# Mutating an antibody Fv against a bacterial response regulator

The target is a bacterial response regulator: MTRILLVDDDELVRYALAKALRRAGHEVLEAASGEGVPARVEAESIEILITDLVMPDQEGIGLIRELRAVSATLPIIAISGGGRVSGEQYLRMAARLGADATLAKPFDHKELLALVARLAAARD

The starting Fv, numbered sequentially along each chain: VH: EVQLVESGGGLVKPGGSLKLSCAASGFTLDSYIMSWVRQSPEKRLEWVAEVEKIQGNIYYPDTLTGRFTISRDNAKNTLYLEMTSLRSEDTAMYYCASLSAGIEYWGQGTLVTVSA VL: DIVMTQSPSSLAVSVGEKVTMSCRSSQSLSKNSPKYLLLAWFQQKPGQSPKMLIYWASTRASGVPDRFTGSGSGTDFTLTISSVQAEDLAVYYCKQSVGPTTFGGGTKLEIK

Predicted complex (target, then binder):
């Protein structure tokens, strides 16, 4: 069981991912934007962050850098929407700024669950 | 506490091959972006290869594609660079480097000399 | 590829003097990520491997003395040493990772 903060501004996508994660036995907290997320990670004892990168402006990319300024070890999974070239560039940039894993939408929910399991085990 | 130790360099003739190793300690290899960077006798630094964290995506500069292969063995916590069709311009000190969240650590390097 | 150009190629100063060195990129490093600059500075002392000084353009790496300051944005970046010490004798490199990683040609600092 892992305490996860899921950040995605798309309500339908966020609901579907949260449901998949909860069904796998995780505790999921949700956010529609990156605002206030660094404070929530500490206050809510978040063990893994999952964030969409393509939110208004470059909010997800900025969130990763902000989190790494205060936590070197928080596992971060970055998700980018669309199969466009710009989504791929954002995922590569996110990895260099400190994301531990990246997923391009669309992805099978099993892929996300597998990454969560791998990152939760690596924390130990 | 992070330590990277390169090995496998040496003298090789043009057209030859070498496989470099980088033994990592103090961290799990797949928790970092791992790269090879070389420094020529003229002291110029050039990125050679990169492998991403847990998912293992691999990237090369266009100028080196096809001759060099990066790989890693997570069980041995060791990064590799296999070099083929070596040329005199590949003569350099080869460094292993790790990157996490902007912070980089480099090894001591291993020297590759390509000379007839 | 993004070309990184450093100047001067070398300089010599006395202990206690202020040193400024420049790194310029062929493309803006802040255009697609204006808040998050993947620009770093490295120090390579004689006989040693490069060691990171500055990352994200202006953040000092752990253990780096306060006299080292990184600044700049867009295409123009600066490393400043406010009061040079004898142990600062080294070659200094800038590096960008916004695109495929590239390095500047280095600035050699000598102490008179």
């Amino acid at each position: 069981m892992t305490r996860i903060l899921l950040v995605d501004d798309d309500e339908l996508v966020r609901y579907a991912l949260a449901k998949a994660l909860r069904r796998a036995g995780h505790e999921v907290l949700e956010a529609a934007s990156g605002e206030g997320v660094p404070a929530r990670v500490e206050a809510e004892s978040i063990e893994i962050l999952i964030t969409d990168l393509v939110m208004p402006d470059q909010e997800g990319i900025g969130l990763i850098r902000e989190l790494r300024a205060v936590s070197a070890t928080l596992p971060i999974i970055a998700i980018s929407g669309g199969g466009r070239v710009s989504g791929e560039q954002y995922l590569r940039m996110a990895a260099r700024l400190g994301a531990d894993a990246t997923l391009a939408k669309p992805f099978d929910h099993k892929e996300l669950l597998a990454l969560v399991a791998r990152l939760a085990a690596a924390r130990d | 506490e992070v330590q990277l130790v390169e090995s496998g360099g040496g003298l090789v003739k043009p057209g030859g091959s070498l496989k470099l190793s980088c033994a990592a300690s103090g961290f799990t290899l797949d928790s970092y972006i791992m790269s090879w960077v070389r420094q020529s006798p003229e002291k110029r630094l050039e990125w050679v290869a990169e492998v991403e964290k847990i998912q293992g995506n691999i990237y090369y500069p266009d100028t080196l594609t096809g001759r060099f292969t990066i790989s890693r063995d997570n069980a041995k916590n060791t990064l590799y660079l296999e070099m083929t069709s070596l040329r005199s311009e590949d003569t350099a000190m080869y460094y292993c480097a790790s990157l996490s969240a902007g912070i980089e650590y480099w090894g001591q390097g291993t020297l590759v000399t390509v000379s007839a | 590829d993004i070309v990184m150009t450093q100047s001067p190629s070398s300089l010599a100063v006395s202990v206690g003097e202020k040193v400024t060195m420049s790194c310029r990129s062929s493309q803006s490093l802040s255009k697609n990520s204006p808040k998050y600059l993947l620009l770093a500075w490295f120090q390579q002392k004689p006989g040693q491997s490069p060691k990171m000084l500055i990352y994200w353009a202006s953040t000092r790496a752990s253990g780096v003395p306060d006299r080292f300051t990184g600044s700049g944005s867009g295409t123009d970046f600066t490393l400043t040493i406010s009061s040079v010490q004898a142990e600062d004798l080294a070659v200094y490199y800038c590096k960008q990772s916004v695109g495929p990683t590239t390095f500047g040609g280095g600035t050699k600092l000598e102490i008179k």

All structures and changes in binding described here are computer predictions, not lab measurements.

1. Light L38W + W56Q. Leu38, in CDR-L1, rests against target Arg96 and Leu97, and Trp56, in CDR-L2, against Arg65 and Leu97. The mutant ranks far lower than the starting parent. Trp38 additionally reaches target Met93, while Gln56 hydrogen-bonds to Arg65 but leaves Leu97. Heavy Lys53 also loses its salt bridge to target Asp100. A polar amide may be a poor substitute for a broad ring here, though either mutation could be responsible.

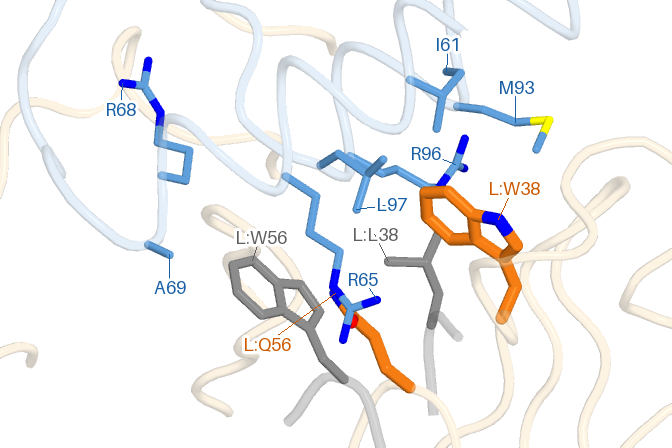
Light L38W + W56Q near target Arg65, Met93, Arg96 and Leu97, with old side chains gray, new ones orange and target residues blue. Here and below, any dashes link polar atoms that lie close in one sampled model; the text follows the consensus of the predictions, so the two can differ.

2. Heavy Y59H + L99R. Tyr59, in CDR-H2, lies against target Arg92, and Leu99, in CDR-H3, grazes Arg96. The ranking hardly moves, so the parent stays. His59 preserves the ring contact with Arg92. Arg99 puts a positive charge near target Arg96, a likely cost that new backbone hydrogen bonds from light Ser97 and Gly99 to that arginine may offset.

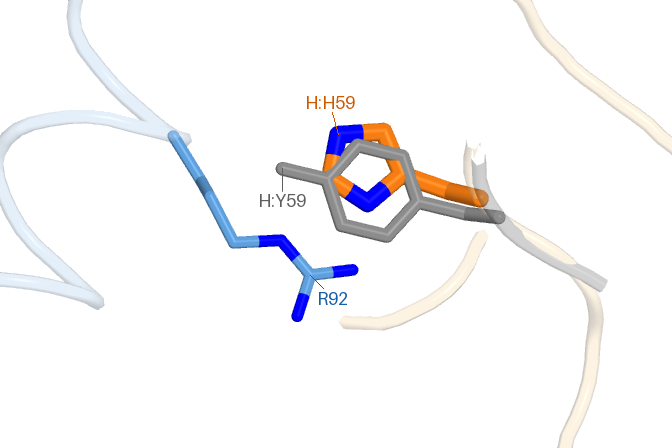
Heavy Y59H beside target Arg92.

3. Light L37A + L38Y. Leu37 has no lasting contact with the target, while Leu38 touches Arg96 and Leu97. This pair is expected to reduce affinity and is dropped. Ala37 also makes no steady contact, and Tyr38 picks up target Met93 but gives up Arg96. The ring may fit less well than leucine, or trimming position 37 may loosen the loop.

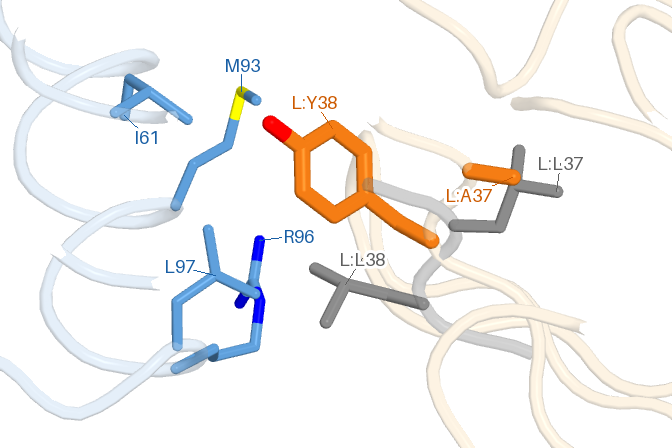
Light L37A + L38Y with target Ile61, Met93, Arg96 and Leu97.

4. Heavy Q55L + A101W. Gln55, in CDR-H2, fits against target Ala101, Thr102 and Leu115, hydrogen-bonding to both the backbone and side chain of the strand residue Thr102. Heavy Ala101, in CDR-H3, touches target Arg68. The mutant ranks far below the parent, which is kept. No reliable pose emerges, so the reasons are conjecture: leucine's side chain cannot make glutamine's hydrogen bonds, and tryptophan may be too large for alanine's place.

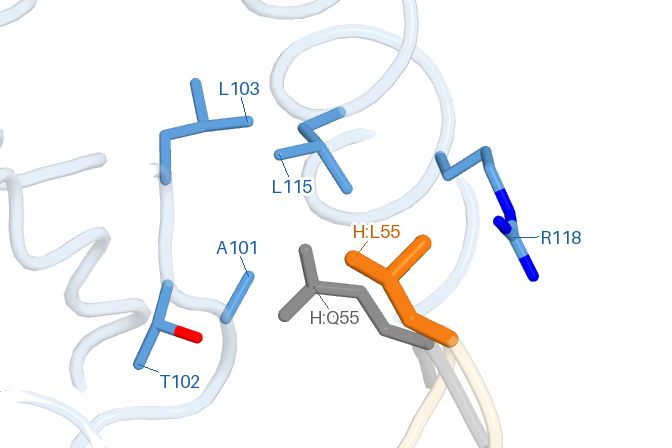
Heavy Q55L, overlaid on the parent's pose, with target Ala101, Thr102 and Leu115.

5. Heavy Q55K + light T59E. Heavy Gln55 holds target Thr102, and light Thr59, in CDR-L2, only brushes Arg65. Together the mutations are predicted to destabilize the complex, and neither is kept. Both form salt bridges, Lys55 with target Glu111 and Glu59 with Arg65. But the Thr102 hydrogen bonds disappear, as does heavy Tyr59's contact with target Arg92. The new charge pairs apparently do not repay those losses.

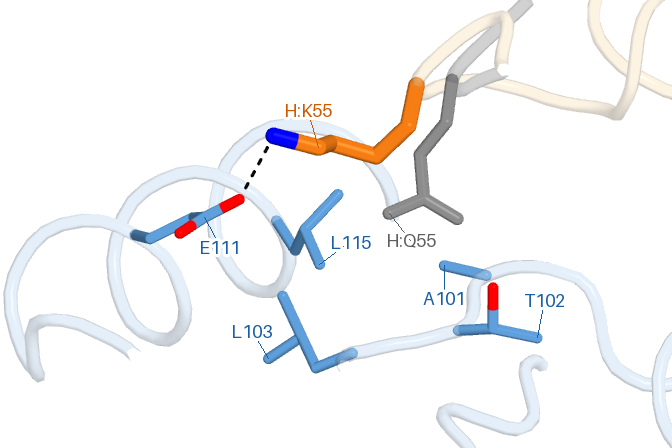
Heavy Q55K with target Thr102, Glu111 and Leu115.

6. Light P100N. Pro100, in CDR-L3, makes no steady contact with the target. The mutation is predicted to stabilize the complex, and this mutant becomes the parent. Asn100 hydrogen-bonds to Arg92 on a target helix, and the backbones of light Ser97 and Gly99 now bond to Arg96. An amide oxygen is a natural partner for arginine, and removing proline's rigid ring may also let the loop settle against the helix.

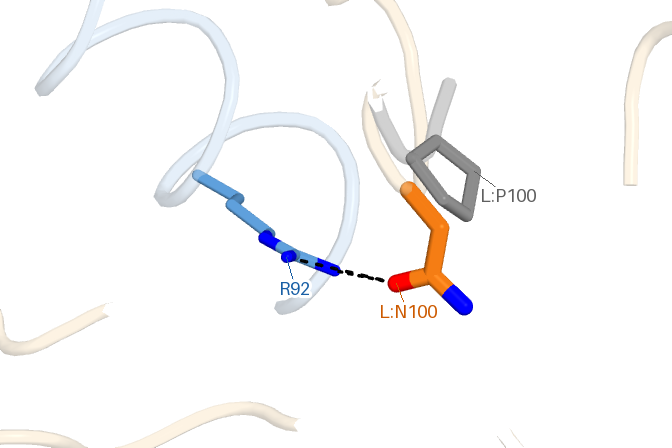
Light P100N beside target Arg92.

7. Heavy I54A + light S33E. Ile54, in CDR-H2, leans on target Arg118 and Leu119, with a backbone hydrogen bond to Arg118. Ser33, in CDR-L1, makes a backbone hydrogen bond to target Gln58. The mutant ranks lower and is set aside. Ala54 holds on to Arg118 but no longer reaches Leu119, and Glu33 finds no steady partner. Lost hydrophobic contact, the lost hydrogen bond or both could explain the drop.

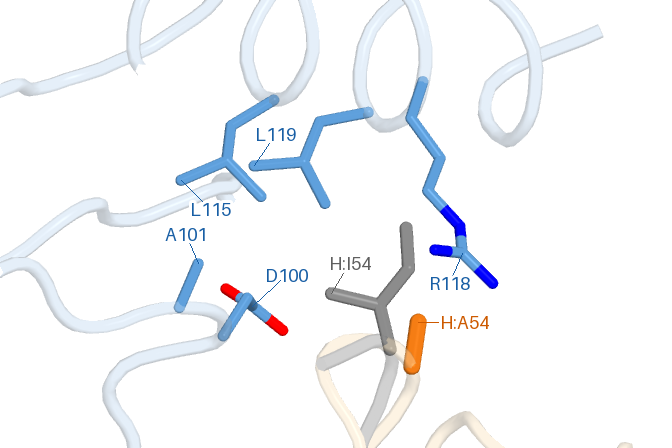
Heavy I54A near target Leu115, Arg118 and Leu119.

8. Heavy K53W. Lys53, in CDR-H2, lies against Asp100 in a target loop and forms a salt bridge with it. This single mutation is expected to reduce affinity sharply, so lysine stays. The mutant has no dependable pose to inspect. A slim, flexible, positive side chain probably suits this acidic spot far better than a bulky neutral ring.

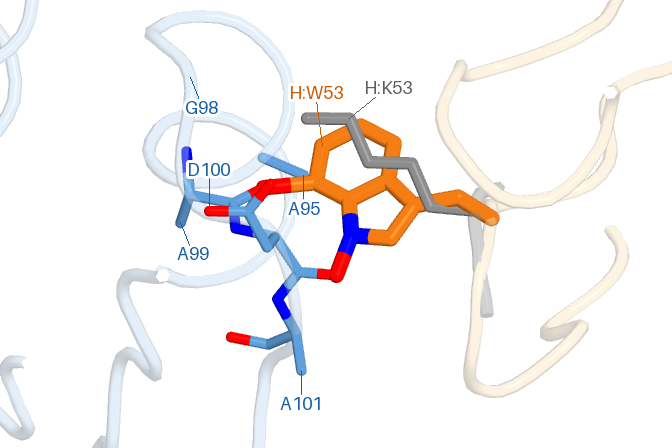
Heavy K53W near target Ala95, Ala99 and Asp100.

9. Light T101I. Thr101, in CDR-L3, makes only glancing contact with target Arg96. The mutant ranks about level with the parent and is not adopted. Ile101 sits more firmly on Arg96, but light Asn32 loses its backbone hydrogen bond to target Gln58, and light Tyr36 trades Met93 for Gly62 on the target. These small shifts seem to cancel.

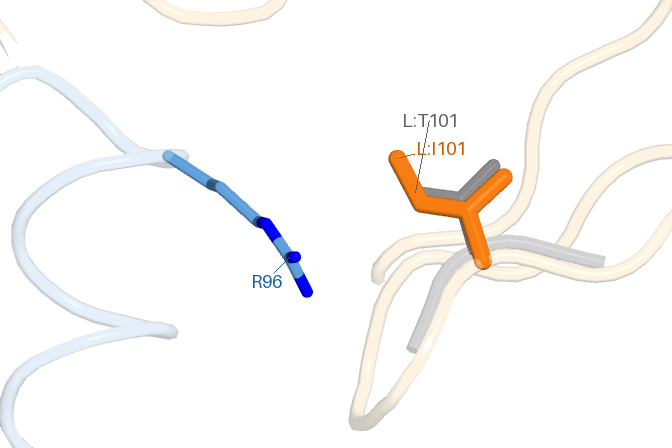
Light T101I beside target Arg96.

10. Heavy I58T + L99D. Ile58, in CDR-H2, has no steady target contact, while Leu99 now rests on Arg96. The pair is expected to enhance affinity, and both mutations pass into the new parent. Thr58 stays clear of the target, and Asp99 only skims Arg96. The gains appear elsewhere: heavy Gly102 forms a backbone-to-backbone hydrogen bond with Arg96, and heavy Lys53 bonds to the backbone of target Ala95 while losing its Asp100 salt bridge. A negative charge may suit this arginine-rich surface, but the contacts cannot assign credit to either mutation.

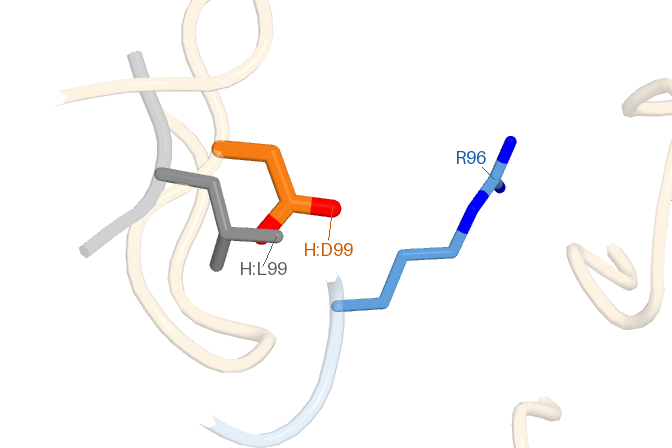
Heavy L99D beside target Arg96.

11. Light T59N + T101I. In this parent, Thr59 has no steady target contact and Thr101 hydrogen-bonds to target Arg96. Predicted affinity is essentially unchanged, and the parent stands. Asn59 finds no partner, and Ile101 replaces the hydrogen bond with nonpolar contact. Heavy Asp99 gains a salt bridge to Arg96 as heavy Gly102 loses its bond there, plausibly an even exchange.

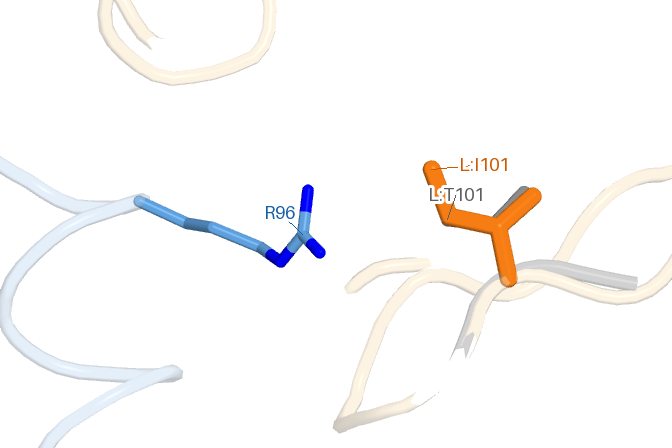
Light T101I with target Arg96.

12. Light T101I. Here the threonine that hydrogen-bonds to target Arg96 is replaced on its own. The mutant ranks about the same, so Thr101 remains. Ile101 again lies against Arg96, with no other contact changes. Arginine offers both a polar tip and a hydrocarbon stem, which may explain why either residue serves.

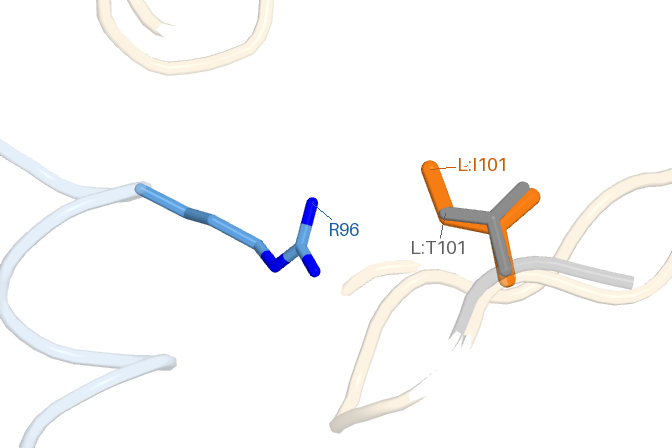
Light T101I next to target Arg96.

13. Heavy Y59L + light Y36F. Heavy Tyr59 covers target Arg92, and light Tyr36, in CDR-L1, touches Arg65 and Leu97. The pair is predicted to destabilize the complex severely and is discarded. Phe36 retains both contacts and adds target Ile61 and Gly62, but Leu59 hardly reaches Arg92. The hydrogen bonds from heavy Lys53 to target Ala95 and from heavy Gly102 to Arg96 also vanish. Since histidine was tolerated at heavy 59, a flat ring against Arg92 may be what matters, although Y36F could share the blame.

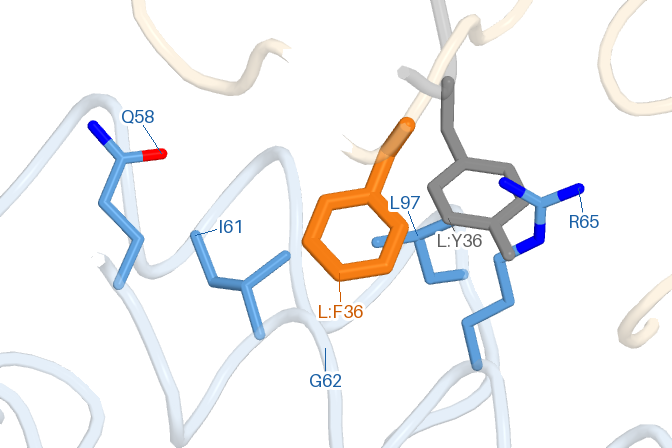
Light Y36F with target Ile61, Gly62, Arg65 and Leu97.

14. Light L38E + W56Y. Leu38 nestles among target Met93, Arg96 and Leu97, while Trp56 spans Arg65 and Leu97. This mutant ranks much lower, leaving the parent in place. Tyr56 keeps both contacts and adds a hydrogen bond to Arg65, whereas Glu38 only grazes its three neighbors. A charge probably sits badly in this largely hydrophobic patch, even with Arg96 nearby, though the smaller ring at 56 may also contribute.

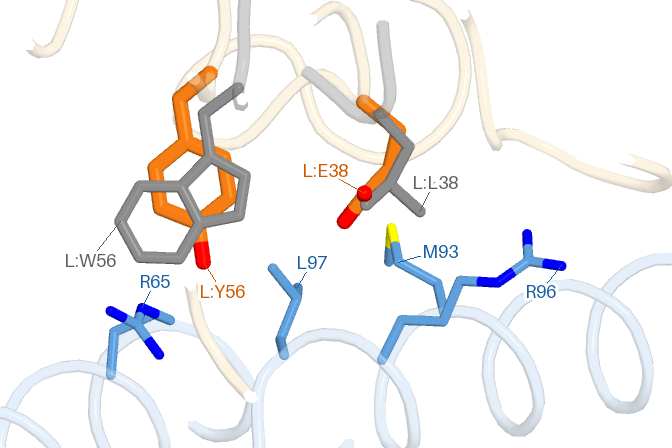
Light L38E + W56Y with target Arg65, Met93, Arg96 and Leu97.

The best design comes from mutant 10 and carries light P100N with heavy I58T + L99D. It ranks far higher than the start, with a confidently predicted interface.

Its sequence: VH: EVQLVESGGGLVKPGGSLKLSCAASGFTLDSYIMSWVRQSPEKRLEWVAEVEKIQGNTYYPDTLTGRFTISRDNAKNTLYLEMTSLRSEDTAMYYCASDSAGIEYWGQGTLVTVSA VL: DIVMTQSPSSLAVSVGEKVTMSCRSSQSLSKNSPKYLLLAWFQQKPGQSPKMLIYWASTRASGVPDRFTGSGSGTDFTLTISSVQAEDLAVYYCKQSVGNTTFGGGTKLEIK

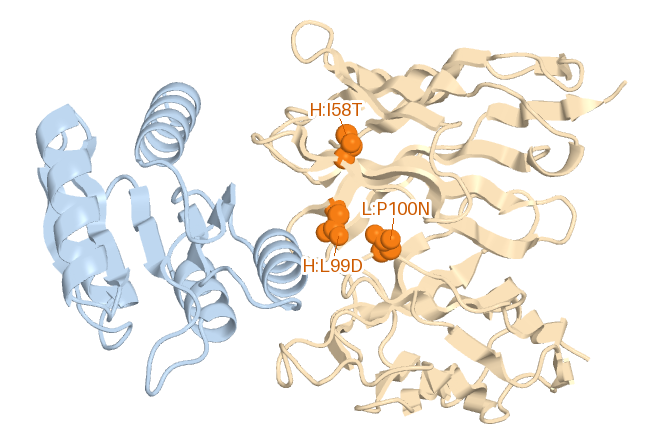
The final complex, with the target pale blue, the Fv pale orange and side chains that differ from the start as orange spheres.

The predictions favor a binder that surrounds target Arg92 and Arg96 with complementary partners: an acid at heavy 50 bridging both, a ring at heavy 59, an amide at light 100, and backbone hydrogen bonds from CDR-L3 and CDR-H3. Light 101 accepts threonine or isoleucine. Aspartate at heavy 99 is favored together with threonine at heavy 58.

Around target Arg65, Met93 and Leu97, they favor leucine at light 38, flanked by aromatic Tyr36 and Trp56. In heavy CDR-H2, they favor lysine at 53 beside target Asp100, a hydrophobic side chain at 54 reaching Leu119, and glutamine at 55 bonding to Thr102.

The clearest thing to avoid is tryptophan at heavy 53. The evidence is less direct, because the mutations came in pairs, against a ring or charge at light 38, leucine at heavy 59, and trading heavy Gln55's hydrogen bonds for a hydrophobe or a salt bridge.